# A nanobody against archease, one substitution at a time

A phenylalanine on a loop of the target, the protein archease, stands out at a site rich in acidic side chains. The binder is a nanobody (VHH) of 116 residues. Every structure and outcome here is a computed prediction, with no experimental affinity data behind it.

Target sequence: MKGFEFFDVTADAGFWAYGHDLEEVFENAALAMFEVMTDTSLVEAAEERRVEITSEDRVSLLYDWLDELLFIHDTEFILFSKFKVKIDEKDDGLHLTGTAMGEEIKEGHERRDEVKAVTFHMMEILDEDGLIKARVILDL

Starting nanobody: QLQLVESGGGLVQAGGSLRLSCTASGSARNMGWFRQGPGKEREFVAYIDVAYDETYYADSVKGRFTISRDNAKNTLYLQMNSLKSEDTAVYYCAARYRGGVIRRVWGKGTRVTVSS

Co-folded model of the target and the binder:
């Protein structure tokens, strides 16, 4: 079962990412973002990049997670296909440690859309009946 | 350490205008404005991506608020027109900071009160 679903938005890309906990939602949101850009099944998880983030709330943390992955993609020319996220609640806020795995862009990768930015527009995290879901809209 | 200082808040009549300023002590990416009304959680207002000079707005302020940036002054602005009582809040400037651990840096806030 897919951990995300795309939905129609005018001129951009939108998705809901699902999970049984917040870490899974963040992992699936990252995968959905890279699926906008490529077929992630064709991206080998050969190289690792680590990310550490502190934020005040879940929505800001999700934004920061996705935006940092996009930044690394844009500056290092790497596509990611696997993600691992750990989120701890501490006295000073939410702390994320994350790992993204992928490889440098090469001819065998599918070229879909370019993501210009992660947006706060309509970004929302909901807890419904033991399932967590997050809505994200990407500017293409 | 990056510091953000807001100014420009005050008391204004409904339908009026106000311009907020936020001066950063250094370079920052992905700067924006958030607000917290009485008894409410902090909410997104407007945001600008430095790299692409693109702007984004909450639906509640679209068409009334304009975010802009003066790179020479390292200053972010929020022009607020057609103000409503619902816009009463403490307005915060925020910026993304990369210093090993990625975090959002906040200013102290500036109060905007819109009276009928």
């Amino acid at each position: 079962m897919k951990g995300f679903e795309f939905f129609d938005v005018t001129a951009d890309a939108g998705f809901w990412a699902y999970g049984h906990d917040l870490e899974e939602v963040f992992e699936n949101a990252a995968l959905a973002m890279f699926e906008v850009m490529t077929d992630t099944s064709l991206v080998e998880a050969a190289e690792e990049r680590r990310v550490e983030i502190t934020s005040e709330d879940r929505v800001s943390l999700l934004y920061d997670w996705l935006d940092e992955l996009l930044f690394i993609h844009d500056t290092e020319f790497i596509l990611f296909s696997k993600f691992k996220v750990k989120i701890d609640e501490k006295d000073d806020g939410l702390h994320l440690t994350g790992t993204a795995m992928g490889e440098e862009i090469k001819e065998g990768h599918e070229r879909r859309d370019e993501v210009k930015a992660v947006t706060f527009h309509m970004m929302e995290i909901l807890d419904e009946d033991g399932l967590i879901k997050a809505r994200v809209i990407l500017d293409l | 350490q990056l510091q953000l200082v807001e100014s420009g808040g005050g008391l204004v009549q409904a339908g009026g205008s106000l311009r907020l300023s936020c001066t950063a002590s250094g370079s920052a990416r992905n700067m924006g404005w958030f607000r917290q009304g009485p008894g409410k959680e902090r909410e997104f207002v407007a945001y600008i991506d430095v790299a692409y000079d693109e702007t984004y707005y909450a639906d509640s302020v679209k068409g009334r608020f304009t975010i802009s940036r003066d790179n020479a002054k390292n200053t972010l602005y929020l022009q607020m027109n057609s103000l409503k009582s619902e816009d009463t809040a403490v307005y915060y400037c925020a910026a993304r900071y990369r210093g090993g651990v990625i975090r959002r840096v906040w200013g102290k806030g500036t109060r905007v009160t819109v009276s009928s």

Numbering runs sequentially along each chain and follows no antibody scheme. Each design is compared with the reference, meaning the best design so far, which at first is the starting nanobody.

## CDR3 and the edge of CDR2

If the reference acquires R to N at position 104, late in its CDR3 loop, which direction does predicted binding move?

Downward, most likely. A long, positively charged side chain becomes a short, neutral amide. Neither this design nor the starting nanobody can be placed reliably on the target, so the loss cannot be traced to a contact.

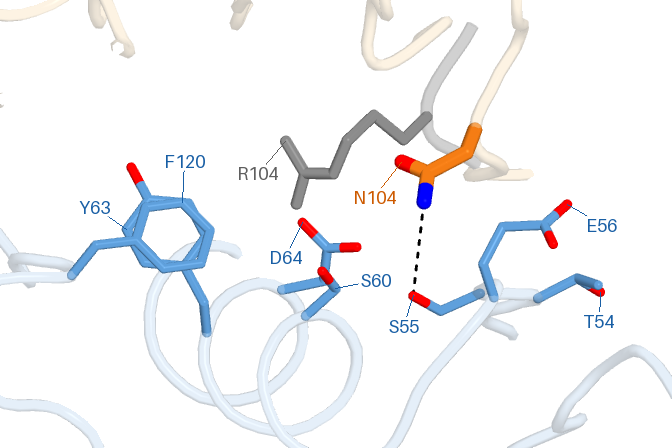
R to N at binder position 104, with the old side chain gray, the new one orange and target residues, including T54, E56 and D64, blue. Each close-up shows one of several predicted models, with close polar atoms joined by dashes; the text follows the consensus of the predictions, so the two can differ.

How does binding shift, if at all, with I to L at position 102, also in CDR3?

It is predicted to shift downward. The two side chains are equal in size, but isoleucine branches closer to the backbone and favors extended conformations. Shape may therefore matter here, although there is no dependable model of either complex to check.

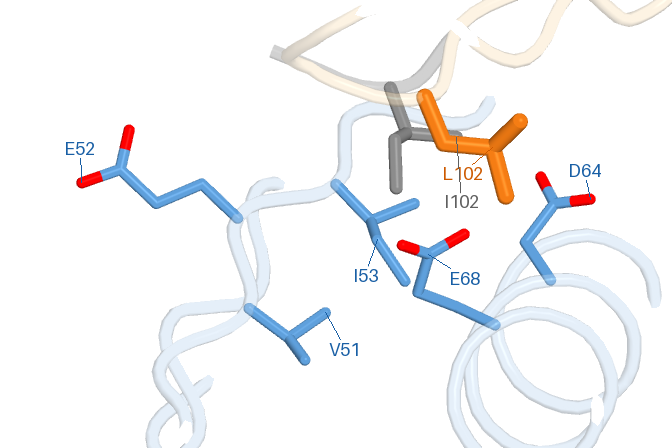
I to L at binder position 102, with target residues V51, E52, I53, D64 and E68.

What is the net effect on binding of R to L at position 96, near the beginning of CDR3?

A net loss in predicted binding. Leucine removes a positive charge and all side-chain hydrogen bonding. That could be costly near an acidic surface, but the binder's placement is uncertain both before and after.

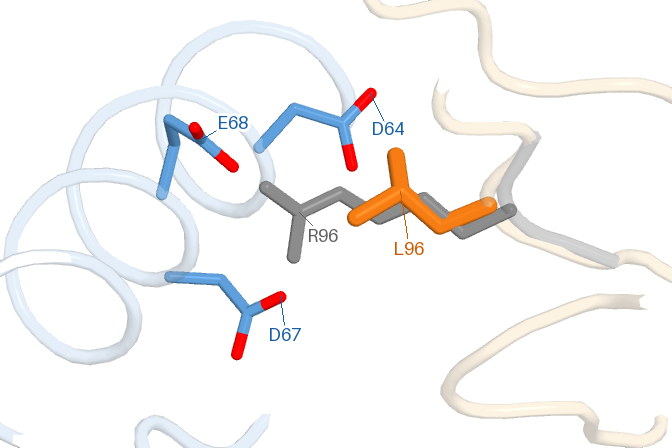
R to L at binder position 96, with target residues D64, D67 and E68.

Which better describes the design with Y to L at position 47, on the edge of CDR2: a stronger binder than the reference, or a weaker one?

A weaker one, by prediction. Leucine is hydrophobic but lacks the flat ring and hydroxyl of tyrosine. With no trustworthy contacts for either residue, it is unclear which feature is missed.

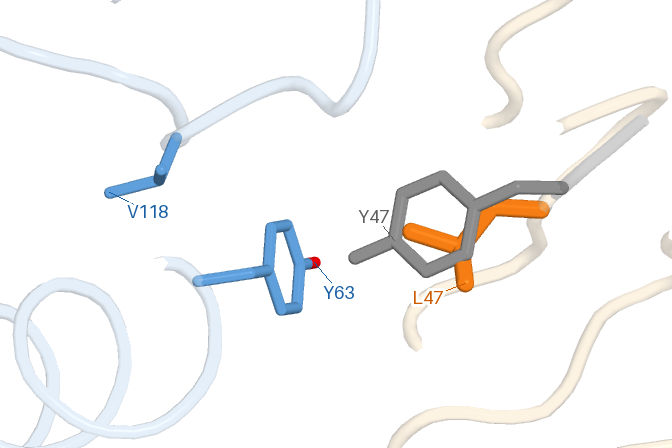
Y to L at binder position 47, with target residues Y63 and V118.

Would R to K at position 98, in CDR3, make this nanobody worse at binding the target, or better?

Worse, as modelled. The charge is retained, which suggests that arginine's reach or its broad guanidinium group counts for something. Neither complex is defined well enough to confirm this.

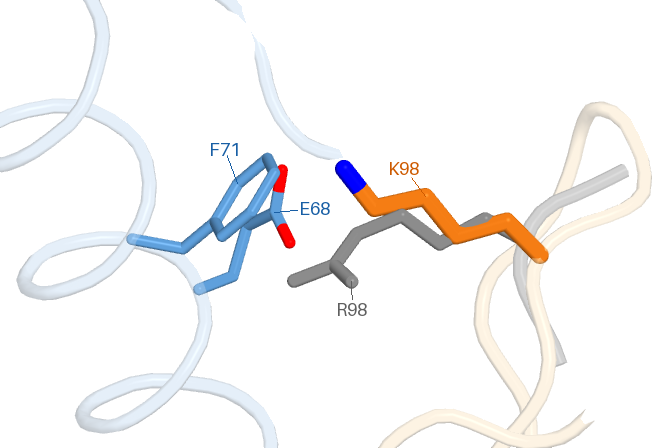
R to K at binder position 98, with target residues E68 and F71.

## CDR2 and the middle of CDR3

Suppose the reference acquires Y to H at position 52, in CDR2: which way does binding move?

Probably nowhere, as the prediction stays about flat. Where the reference has no settled placement, this design has one, with binder H52 resting against target K116 and hydrogen bonding to its backbone. Those contacts bring no clear advantage, and the substitution is not carried forward.

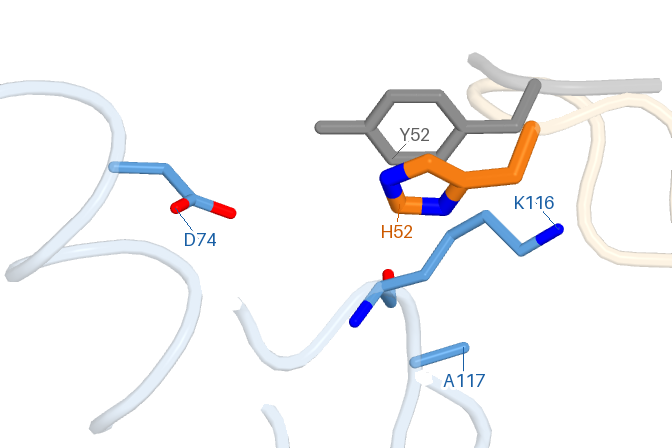
Y to H at binder position 52, with target residues D74, K116 and A117.

Does binding shift with V to P at position 101, in the middle of CDR3, and if so, how?

It shifts downward in the prediction. Proline restricts the backbone and removes its amide hydrogen, either of which might disturb the loop. No reliable contacts are available to explain the result.

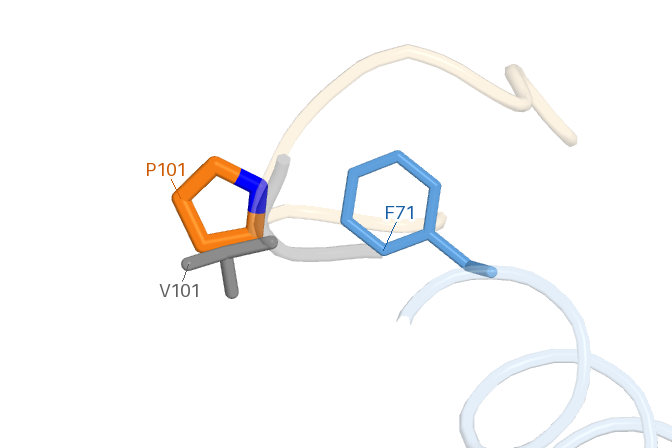
V to P at binder position 101, with the old binder laid onto the new pose and target residue F71 drawn.

What is the net effect when the reference instead takes V to K at position 101?

A net loss in computed binding. A compact, branched hydrophobic residue becomes long, flexible and charged. The binding geometry remains uncertain, but the proline and lysine results together suggest that this position prefers something like valine.

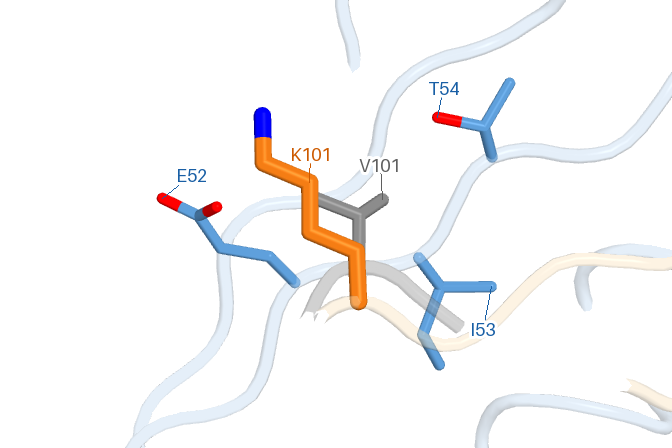
V to K at binder position 101, with target residues E52, I53 and T54.

Is the design with D to K at position 49, in CDR2, a stronger binder than the reference, or a weaker one?

Neither; it is expected to bind about equally. Reversing the charge is a drastic chemical change, yet the nanobody still finds no convincing position on the target, so contacts offer no explanation. The reference keeps D49.

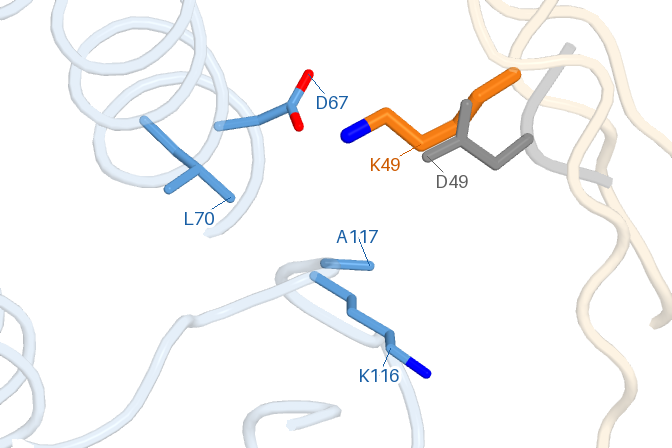
D to K at binder position 49, with target residues D67, L70, K116 and A117.

Would I to A at position 102 make binding worse or better?

Worse, according to the prediction. Alanine trims the side chain to a single methyl group, and neither complex is placed firmly enough to show what is lost. Since leucine also falls short here, both the bulk and the branching of isoleucine may matter. The starting nanobody remains the reference.

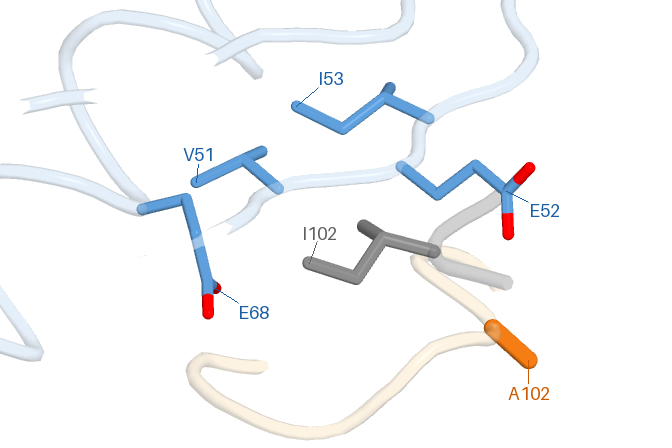
I to A at binder position 102, with target residues V51, E52, I53 and E68.

## Along the target's strands

If the reference acquires E to Y at position 54, in CDR2, which direction does binding move?

Upward, the prediction indicates. The complex is poorly defined with glutamate but takes a definite arrangement with tyrosine, in which binder Y54 lies against the target's strand residues A117 and D139. The ring plausibly supplies packing surface, and removing a negative charge near D139 may also help. This design becomes the reference.

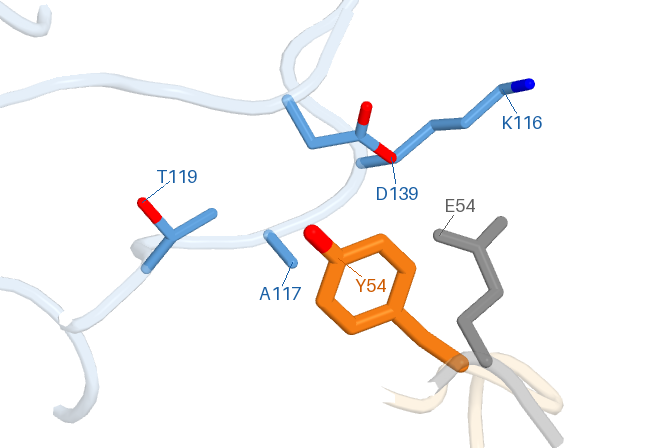
E to Y at binder position 54, with target residues K116, A117, T119 and D139.

How does binding shift, if at all, with V to I at position 101?

Predicted binding hardly shifts. Binder V101 sits against E52 and I53 on a target strand, and isoleucine meets the same residues. Elsewhere, binder Y52 loses its packing against target D74. Both valine and isoleucine are hydrophobic and branch next to the backbone, which may be why this substitution is tolerated when proline and lysine are not. The reference keeps V101.

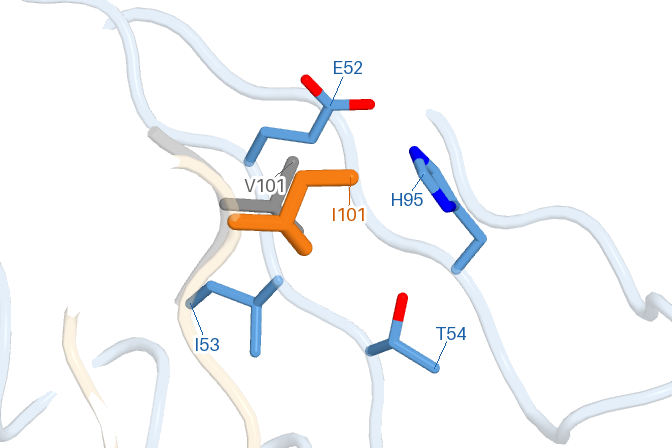
V to I at binder position 101, with target residues E52, I53, T54 and H95.

## Along the target's helix

What is the net effect on binding when the reference takes R to K at position 96?

A net gain in predicted binding. Binder R96 forms salt bridges with target D64, D67 and E68, leans on D67 and hydrogen bonds to the backbone of D64. Lysine keeps the bridges to D67 and E68 but simply rests against D64. Meanwhile, binder R104 gains a backbone-to-backbone hydrogen bond with target T54.

One reading is that the slimmer side chain lets CDR3 settle against the target's strand while still offering the acidic helix a positive charge, which leucine cannot do. This design, carrying Y54 and K96, becomes the reference.

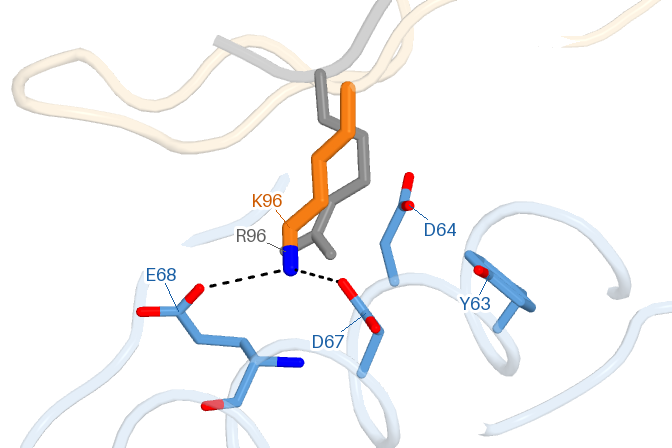
R to K at binder position 96, with target residues Y63, D64, D67 and E68.

Which better describes the design with Y to L at position 52: a stronger binder than the reference, or a weaker one?

A far weaker one, as modelled. Binder Y52 hydrogen bonds to target D74, whereas leucine only grazes D74 and K116. The losses spread beyond the substitution: binder R29 gives up its salt bridge to target D67, and binder Y47 and K96 no longer lie against target Y63 and D64, respectively.

Histidine is tolerated here in the starting nanobody, so the position may need a ring that can also hydrogen bond, perhaps to steady the binder along the helix. The reference keeps Y52.

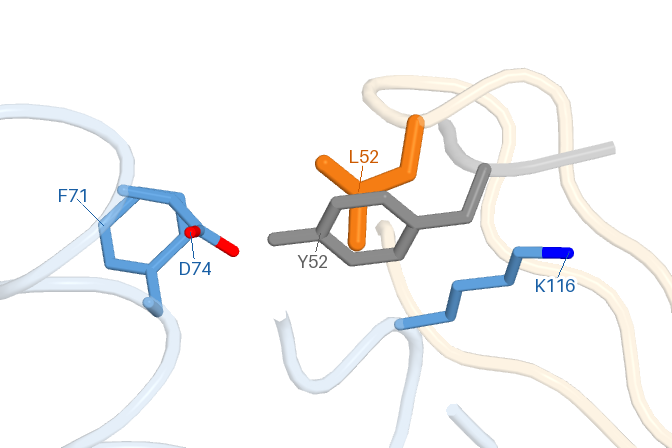
Y to L at binder position 52, with target residues F71, D74 and K116.

Would R to K at position 104 make this nanobody worse at binding the target, or better?

Worse, by prediction. Lysine preserves the salt bridge to target D64 and adds packing against target E56, but the backbone hydrogen bond to target T54 disappears, as does the packing of binder K96 against D64. With asparagine also unfavorable, arginine itself seems preferred, possibly because it can reach D64 while leaving the backbone aligned with the strand. The reference keeps R104.

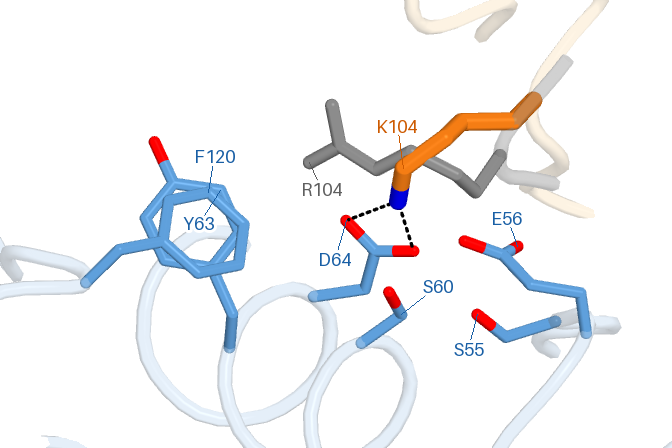
R to K at binder position 104, with target residues including S55, E56, S60 and D64.

Suppose the reference acquires R to Y at position 29, in CDR1: which way does binding move?

Upward, and by a large predicted margin. Binder R29 forms a salt bridge with target D67 and lies against target F71, while tyrosine only brushes F71, so the local contacts do not explain the gain. Farther away, binder Y54 adds a hydrogen bond to target D139 and binder R104 comes to rest against target S55 and S60, although binder K96 loses its packing with target D64. The benefit may come from an adjustment in how the whole nanobody sits. The substitution is carried forward.

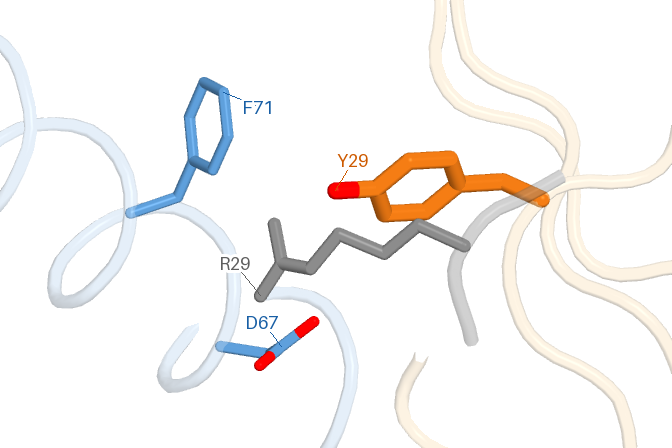
R to Y at binder position 29, with target residues D67 and F71.

## The whole interface

The best design overall combines R to Y at position 29, E to Y at position 54 and R to K at position 96. It is predicted to bind far better than the starting nanobody, and its interface is modelled with confidence.

Final nanobody: QLQLVESGGGLVQAGGSLRLSCTASGSAYNMGWFRQGPGKEREFVAYIDVAYDYTYYADSVKGRFTISRDNAKNTLYLQMNSLKSEDTAVYYCAAKYRGGVIRRVWGKGTRVTVSS

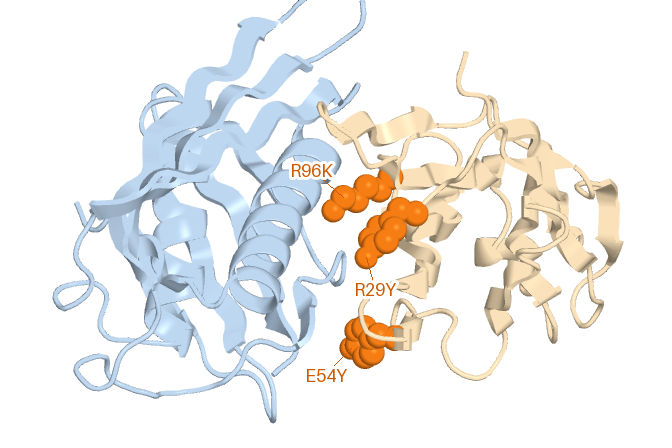
The whole final complex, with the target pale blue, the binder pale orange and the side chains that differ from the start shown as orange spheres.

Against the target's acidic helix, the predictions favor positive charges of a particular shape. Binder K96 pairs with target D67 and E68, binder R98 pairs with E68 and lies against F71, and binder R104 pairs with D64. Lysine is preferred at position 96 and arginine at positions 98 and 104, so the two are not interchangeable.

Along the target's strand, they favor hydrophobic residues that branch near the backbone: valine or isoleucine at binder position 101 and isoleucine at position 102. Both positions meet target I53. The backbone of binder I102 hydrogen bonds to those of target E52 and T54, and the backbone of binder R104 extends that pairing at T54.

Aromatic residues carry much of the rest. Target F120, the loop phenylalanine, is surrounded by binder F34, F44, Y47 and Y56, although only Y47 is tested by substitution. Binder R42 and W106, also untested, meet the acidic target loop around E56. The predictions favor a hydrogen-bonding ring at binder position 52, tyrosine over glutamate at position 54 beside target D139, and tyrosine over arginine at position 29, even at the cost of a salt bridge.

The choices to avoid, by these predictions, are leucine at positions 47, 96, 102 and especially 52, proline or lysine at 101, alanine at 102, lysine at 98, and lysine or asparagine at 104.